# Nanobody design against an HPt domain-containing protein

Target, an HPt domain-containing protein from Pseudomonadota: MNKNDNKTTTTIPTYKVGVDATFLHGIIDGDKQFEKELLNIFCENAHRNMVRMQECINNNDNNGWYMATHAFKGASASIGAFDLAKALEKAQKRQDATAEEKKAMLQEIRDEFRYVLDFINEELLGMS

Starting nanobody, numbered sequentially along the chain: EVQLVESGGGLVQTGDSLRLSCAASGSLTNVLEMAWFRQAPGKQRELVARVLLGDIIDYADFAKVRFTISRDTAKQTVYLQMSSLRPEDTAVYYCAVTANMNAYWGQGTQVTVSS

Predicted complex (target, then binder):
């Protein structure tokens, strides 16, 4: 319950959760259309690479794992998803890890990706 | 433009089950989230359950045991199976979808659970 994730109120800035909004908005400079295009490309890339990473675990494909984590890391960094990029960098450096270790790393990456989706969906759905 | 069409709400008694459906009337691409929310009178809208990109499923605590979200990708439809309904579940239930960086909301369907 009382982890590094403070679910109650008086909050630390949400930026640390999925996307550094200051970074993202700084490079976008108010161009909302560009922001949407960038995020859409990112989500497509993220999905493809997570599917690919699972395939690489199943097939014991270390080179494929390296390539998928590399691509996904670059895309994550480009939108300010820095915690996700850090998790992917760790996974990239462990391309020789066991399947069990890779499953745990992929789960961490899915959890970090969930925080990125929360950032995006909160903005799109206008939740109050 | 995509429209969401909800169905399955109604008046039921405590302990009953209901299945809500929400179908898209246009082509959805790049779906990020399909979700059910609810809003009781005088309360804020709250998440009930969602299916995220990558088939990640989340439930609100009150829904974890009694409700099941599922989807049929071919029909572009999301379902909420509600079991063991209680008067506290009385609310308008809304379908929401985020796809291709757009947000869509249904009109809502009323669920009323009497004692």
């Amino acid at each position: 319950m009382n982890k590094n994730d403070n679910k109650t109120t008086t909050t630390i800035p949400t930026y640390k959760v999925g996307v550094d909004a200051t970074f993202l908005h700084g490079i976008i400079d108010g161009d909302k259309q560009f922001e949407k295009e960038l995020l859409n490309i990112f989500c497509e890339n993220a999905h493809r690479n997570m599917v690919r990473m699972q395939e690489c675990i199943n097939n014991n494909d270390n080179n494929g794992w390296y390539m998928a984590t590399h691509a996904f890391k670059g895309a994550s960094a480009s939108i300010g998803a820095f915690d996700l990029a850090k998790a992917l960098e760790k996974a990239q450096k462990r391309q020789d890890a066991t399947a069990e270790e890779k499953k745990a790393m992929l789960q961490e990456i899915r959890d970090e990706f969930r925080y990125v989706l929360d950032f995006i969906n909160e903005e799109l759905l206008g939740m109050s | 433009e995509v429209q969401l069409v909800e169905s399955g709400g109604g008046l039921v008694q405590t302990g009953d089950s209901l299945r809500l459906s929400c179908a898209a009337s246009g082509s959805l691409t790049n779906v990020l989230e399909m979700a059910w929310f609810r809003q009781a009178p005088g309360k804020q809208r709250e998440l009930v359950a969602r299916v995220l990109l990558g088939d990640i499923i989340d439930y609100a605590d009150f829904a974890k045991v009694r409700f099941t979200i599922s989807r049929d990708t071919a029909k572009q439809t999301v379902y909420l199976q509600m079991s063991s309904l209680r008067p506290e579940d009385t609310a308008v239930y809304y379908c929401a979808v985020t796809a291709n960086m757009n947000a869509y909301w249904g009109q809502g369907t009323q669920v009323t659970v009497s004692s």

Every structure and every effect on binding here is computed, a judgment drawn from how a structure prediction model rates the interface, and none is measured.

## The CDR1 and CDR2 side

Round 1 changes the binder's asparagine 30 to phenylalanine, leucine 52 to glutamate and threonine 98 to serine. Given these substitutions, the model would expect greatly diminished binding. In the starting design, Asn30 in CDR1 hydrogen-bonds to target Glu44, Leu52 in CDR2 rests on target Leu117, and Thr98 in CDR3 meets target Asn121, Leu124 and Leu125. The variant cannot be placed reliably, though a charge against Leu117 is a plausible liability. The starting design remains the parent, the best so far, on which each round builds until a variant displaces it.

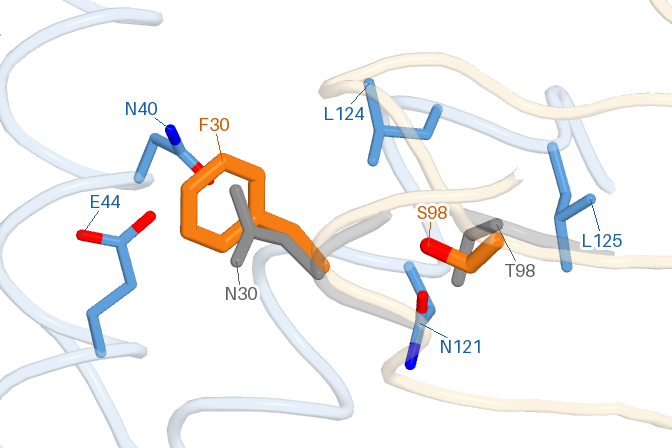
Threonine 98 to serine and asparagine 30 to phenylalanine, laid onto the parent's pose near target Glu44, Asn121 and Leu125, with old side chains gray, new ones orange and target residues blue. Dashes in these pictures mark polar contacts in a single prediction; some don't hold up in repeat predictions, and the text doesn't count them.

Round 2 makes asparagine 30 to aspartate, leucine 53 to arginine and isoleucine 56 to valine. The predicted consequence for complex formation is a large loss. Ile56 only grazes the target, but Leu53 lies against target Cys43, His47 and Phe113. No dependable pose emerges. Arginine may suit that largely nonpolar patch poorly, and Asp30 could repel target Glu44.

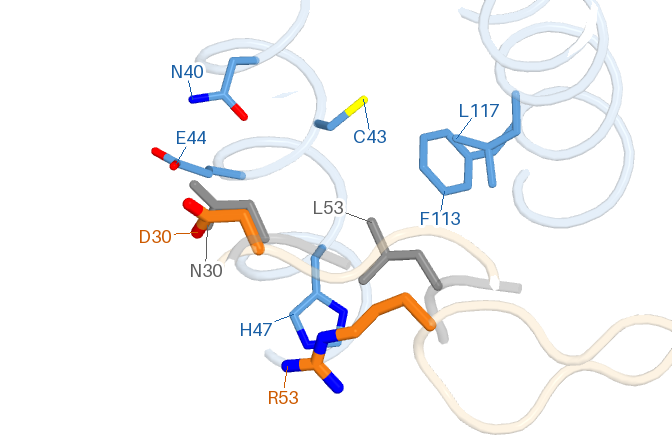
Leucine 53 to arginine and asparagine 30 to aspartate, laid onto the parent's pose near target Cys43, Glu44, His47 and Phe113.

If the binder is given glutamate 33 to methionine and glycine 54 to glutamate, as in round 3, it is predicted to bind better. In CDR1, Met33 gives up a hydrogen bond to target Asn121 but still packs there and reaches target Leu125. Where Gly54 only brushes target His47, Glu54 hydrogen-bonds to it, packs against target Met50 and Phe113, and forms a salt bridge with target Arg110. Binder Leu53 shifts from Cys43 and His47 toward target Leu117. Either substitution could explain the gain, and both pass into the new parent.

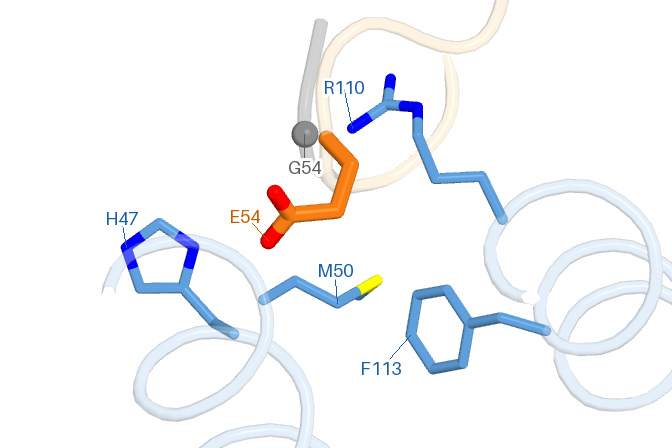
Glycine 54 to glutamate, with target His47, Met50, Arg110 and Phe113.

Modelled binding after round 4, glutamate 54 to serine and aspartate 58 to glycine, is sharply reduced. These CDR2 changes remove the carboxylates that pair with target Arg110 and Arg114. Losing both salt bridges may be too much, but the variant's position is too uncertain to say.

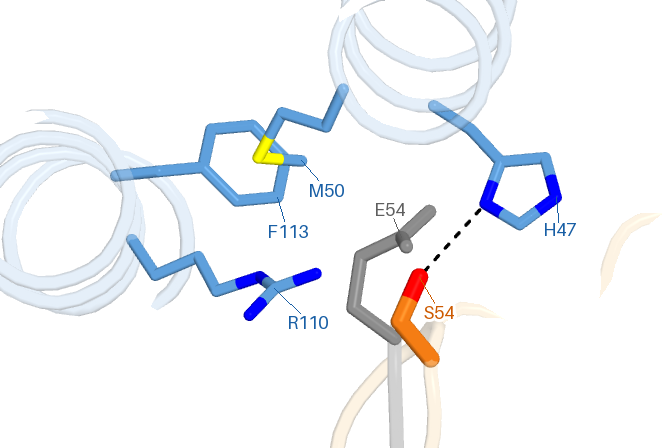
Glutamate 54 to serine, with target His47, Met50, Arg110 and Phe113.

Given glutamate 54 to glycine and isoleucine 56 to valine in round 5, the model would expect improved binding. The contacts of Glu54 all but vanish, and Val56 loses the packing that Ile56 has on target Arg114. Binder Leu53 returns to target His47, but the contacts do not readily explain the gain. Glu54 is evidently dispensable. This variant becomes the parent, differing from the start by Met33 and Val56.

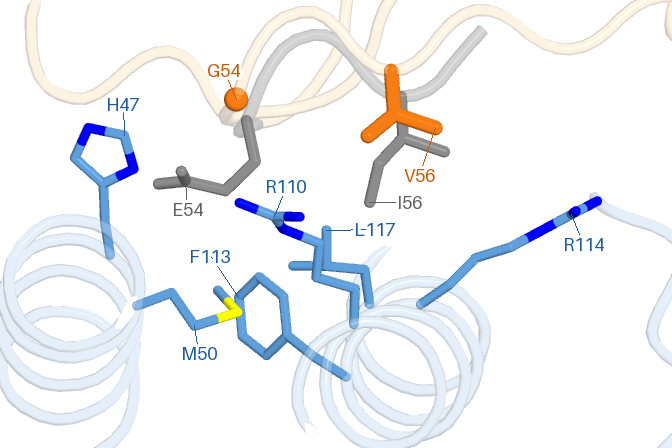
Glutamate 54 to glycine and isoleucine 56 to valine, with target His47, Arg110, Phe113 and Arg114.

## CDR3 and its neighbors

Round 6 combines asparagine 30 to glycine, arginine 50 to lysine and threonine 98 to serine, and the computed effect on complex formation is a heavy loss. Asn30 has little contact left to lose. Lys50 in CDR2 keeps the salt bridge to target Asp118, and Ser98 keeps the hydrogen bond to target Asn121 but no longer packs on target Leu124 and Leu125. The pose also moves, parting binder Leu53 from target His47 and Phe113, and binder Asp58 from its salt bridge with target Arg114. Threonine's methyl group may help seat the binder.

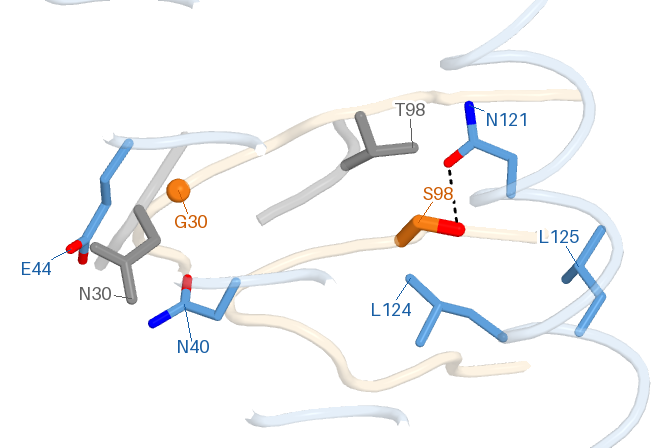
Threonine 98 to serine and asparagine 30 to glycine, with target Glu44, Asn121, Leu124 and Leu125.

With round 7's asparagine 100 to aspartate and methionine 101 to leucine, both in CDR3, the binder is expected to bind far worse. Asp100 loses the hydrogen bond to target Asn40. Leu101 retains methionine's contacts with target Lys36, Leu39, Asn40 and Leu124, but misses target Ile120. A longer, unbranched chain may fit better between these helices, although the two effects are not separated.

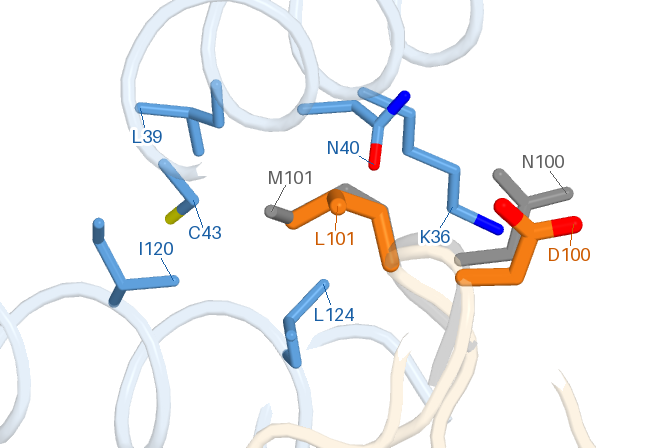
Methionine 101 to leucine and asparagine 100 to aspartate, with target Leu39, Asn40, Ile120 and Leu124.

Predicted binding after asparagine 30 to threonine and alanine 96 to tyrosine, round 8, is much reduced. Both original residues are marginal, Asn30 near target Asn40 and Glu44, and Ala96 near target Leu125. The model settles on no pose. A tyrosine at the base of CDR3 might crowd the loop or the interface.

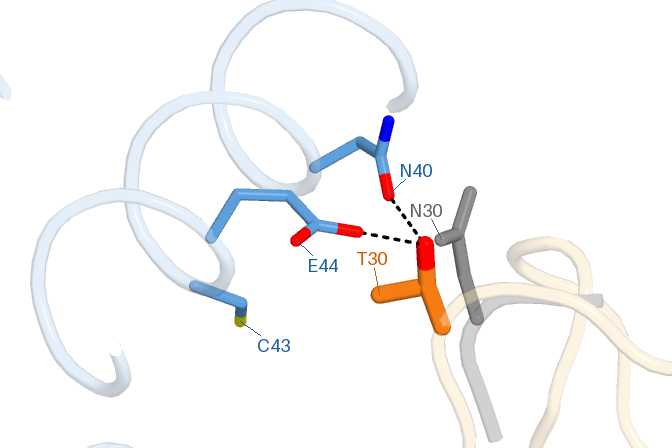
Asparagine 30 to threonine, with target Asn40, Cys43 and Glu44.

Given round 9's threonine 98 to serine, asparagine 100 to glutamine and alanine 103 to serine, the model would expect far weaker binding. In the parent, Thr98 and Ala103 both cover target Leu124 and Leu125, while Asn100 bonds to target Asn40. The new arrangement is unresolved, but serines would offer those leucines less nonpolar surface.

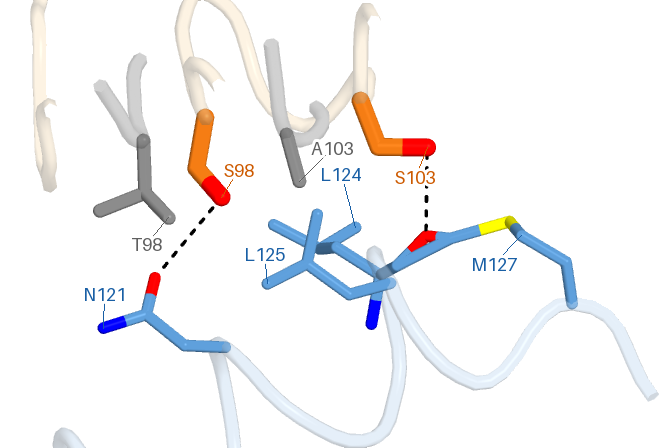
Threonine 98 to serine and alanine 103 to serine, with target Asn121, Leu124 and Leu125.

Round 10 tries threonine 98 to isoleucine and methionine 101 to tryptophan. The predicted result for the complex is a large loss. Isoleucine lacks the hydroxyl that can bond to target Asn121, and tryptophan may be too bulky for methionine's place between target Leu39 and Leu124. Without a trustworthy pose, both explanations are conjecture.

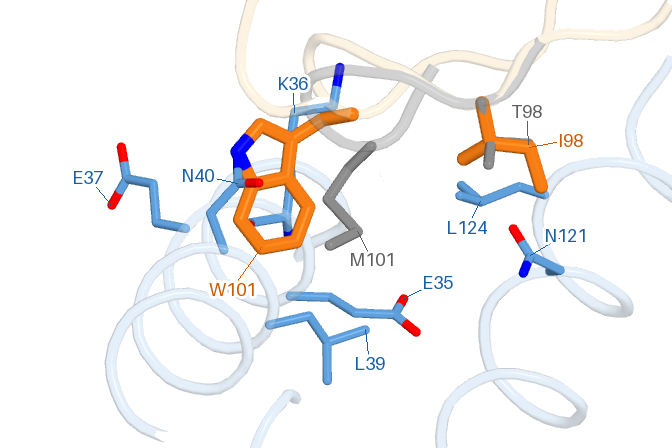
Methionine 101 to tryptophan and threonine 98 to isoleucine, laid onto the parent's pose near target Lys36, Leu39, Asn121 and Leu124.

## Around target Cys43 and His47

If the binder takes asparagine 30 to leucine, valine 56 to isoleucine and asparagine 100 to aspartate in round 11, it is expected to bind better. Leu30 packs on target Cys43 and Glu44, where asparagine makes scant contact, and the restored Ile56 reaches target Arg110. Binder Leu53 regains Cys43, and binder Asp58 packs on target Arg114. Fuller nonpolar contact probably helps, though no substitution is isolated. Asp100 again loses the bond to target Asn40, so that bond appears optional, and suspicion for round 7 shifts toward Leu101. All three substitutions enter the new parent.

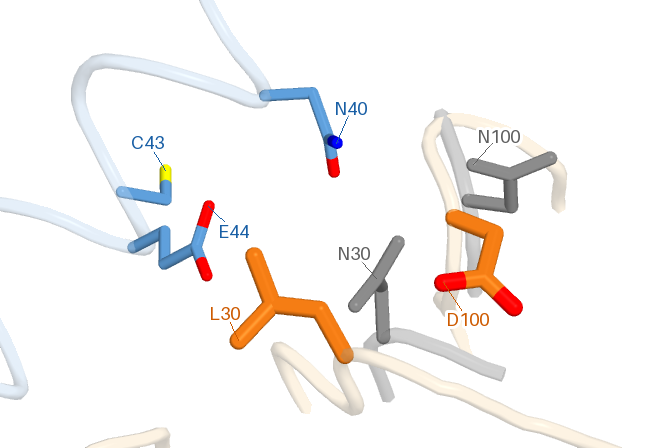
Asparagine 30 to leucine and asparagine 100 to aspartate, with target Asn40, Cys43 and Glu44.

In round 12, modelled binding after leucine 53 to glutamine, glycine 54 to aspartate and methionine 101 to lysine falls steeply. The parent's Leu53 and Met101 occupy largely nonpolar sites, and its Gly54 backbone now hydrogen-bonds to target Arg110. The variant has no credible placement. Polar groups may be costly in both sites, and Lys101 would sit near target Lys36.

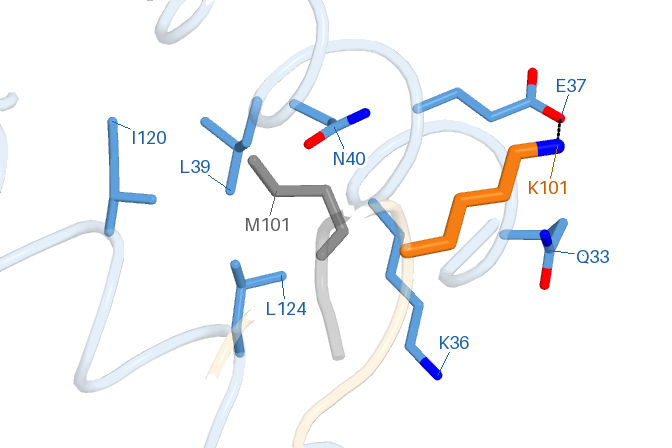
Methionine 101 to lysine, with target Lys36, Leu39, Asn40 and Leu124.

Given glycine 54 to proline and methionine 101 to phenylalanine in round 13, the model would expect much poorer binding. Phe101 keeps methionine's packing partners and adds target Ile120, so reaching that residue is no guarantee of a gain. The backbone bonds from position 54 to target Arg110 and from position 101 to target Lys36 both disappear. Binder Leu53, Ile56 and Asp58 also lose some packing, which suggests that proline disturbs CDR2.

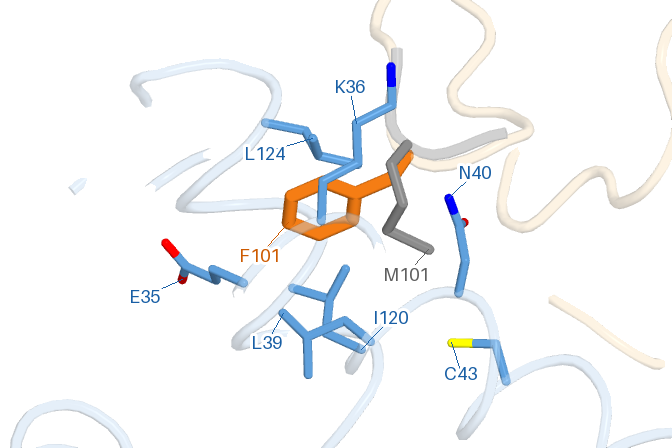
Methionine 101 to phenylalanine, with target Lys36, Leu39, Ile120 and Leu124.

Round 14 pairs leucine 53 to valine with glycine 54 to glutamate, and the predicted consequence is a loss. The shorter Val53 leaves target Cys43, His47 and Phe113 and only skims target Leu117. Binder Leu30, Leu32 and Leu52 lose packing too. Glu54 finds no stable partner here, so its round 3 contacts seem to depend on the surrounding residues.

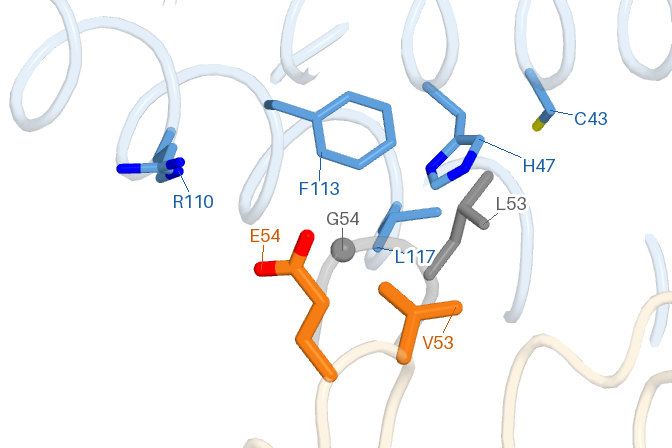
Leucine 53 to valine and glycine 54 to glutamate, with target Cys43, His47, Arg110 and Phe113.

With leucine 30 to tyrosine and leucine 53 to glutamate in round 15, the binder is predicted to bind worse. Both new side chains hydrogen-bond to target His47, and Tyr30 still touches target Cys43. Glu53, however, trades the packing on Cys43, His47 and Phe113 for target Leu117, while binder Leu32, Leu52 and Ile56 lose contacts. The added hydrogen bonds apparently do not repay the lost packing.

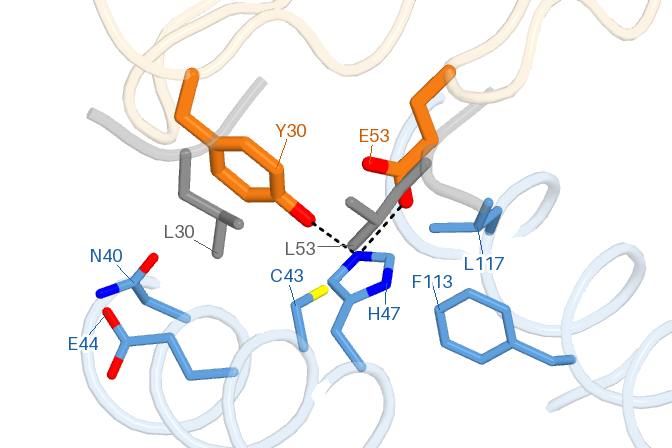
Leucine 53 to glutamate and leucine 30 to tyrosine, with target Cys43, His47, Phe113 and Leu117.

## The charged margins

Expected binding after round 16, arginine 50 to phenylalanine and aspartate 58 to glutamine, is greatly reduced. Arg50 pairs with target Asp118, despite lying near the like-charged target Arg114, which itself pairs with Asp58. Neutral replacements can form neither salt bridge, a plausible reason why no convincing pose is found.

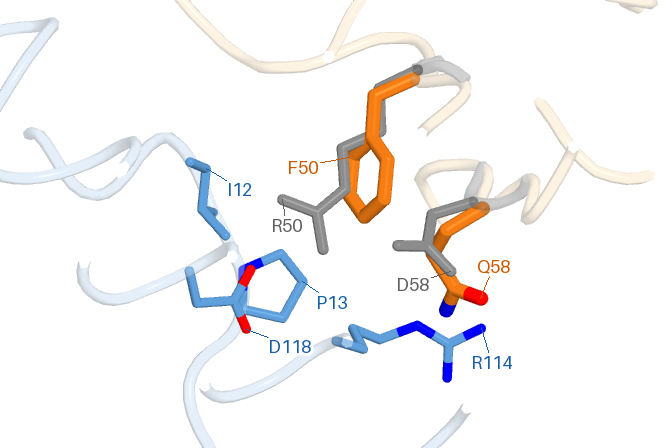
Arginine 50 to phenylalanine and aspartate 58 to glutamine, laid onto the parent's pose near target Arg114 and Asp118.

Given leucine 30 to proline and aspartate 100 to glutamate in round 17, the model would expect a large drop in binding. Pro30 stays on target Glu44 but loses target Cys43, and may constrain CDR1. Glu100, like aspartate, makes only glancing contact, now with target Lys36 as well as Asn40. These modest contact changes do not fully explain a drop of this size.

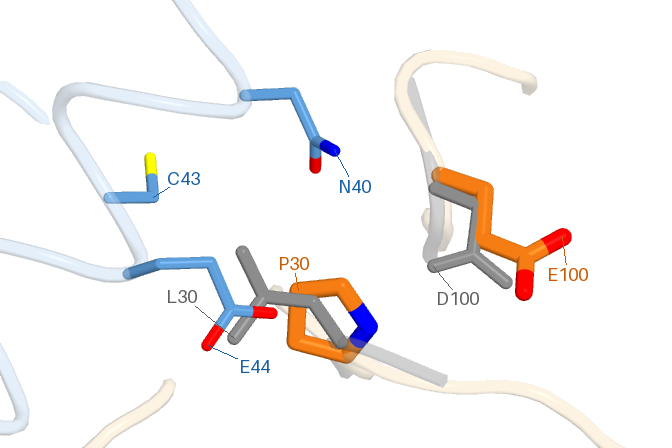
Leucine 30 to proline and aspartate 100 to glutamate, with target Asn40, Cys43 and Glu44.

## The whole interface

The best design overall comes from round 11: EVQLVESGGGLVQTGDSLRLSCAASGSLTLVLMMAWFRQAPGKQRELVARVLLGDIIDYADFAKVRFTISRDTAKQTVYLQMSSLRPEDTAVYYCAVTADMNAYWGQGTQVTVSS

It differs from the start by asparagine 30 to leucine, glutamate 33 to methionine and asparagine 100 to aspartate. Its predicted binding is far better, and its interface is modelled with confidence.

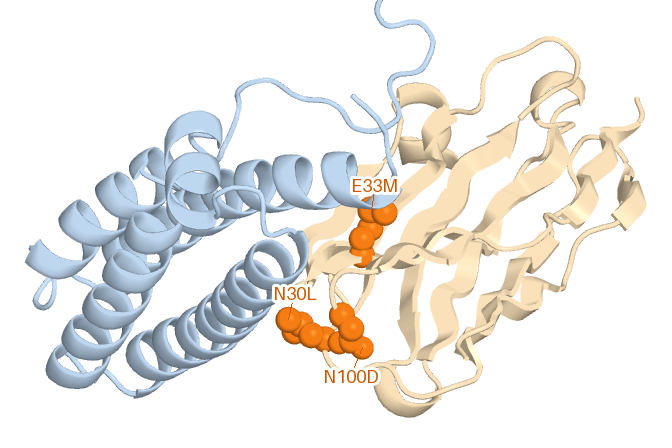
The final complex, with the target pale blue, the binder pale orange and the side chains that differ from the start as orange spheres.

Every round changes several residues, so preferences at single positions are inferences. The predictions favor medium-sized nonpolar side chains against the target's helices. These are binder Leu30 and Leu32 at target Cys43, Leu53 at target Cys43, His47 and Phe113, Leu52 at target Leu117, and Met33 at target Asn121. In CDR3, they favor Met101 between target Leu39 and Leu124, a small Ala103 over the target's Leu124 and Leu125, and Thr98, which both packs on those leucines and bonds to Asn121.

They also favor keeping two salt bridges, binder Arg50 to target Asp118 and binder Asp58 to target Arg114. Glycine serves well at binder position 54, while the side-chain hydrogen bonds from positions 30, 33 and 100 appear expendable.

The changes to avoid, on these predictions, are polar or shorter residues at binder position 53, replacements for Thr98 or Met101, proline at 30 or 54, and removal of the charges at 50 and 58.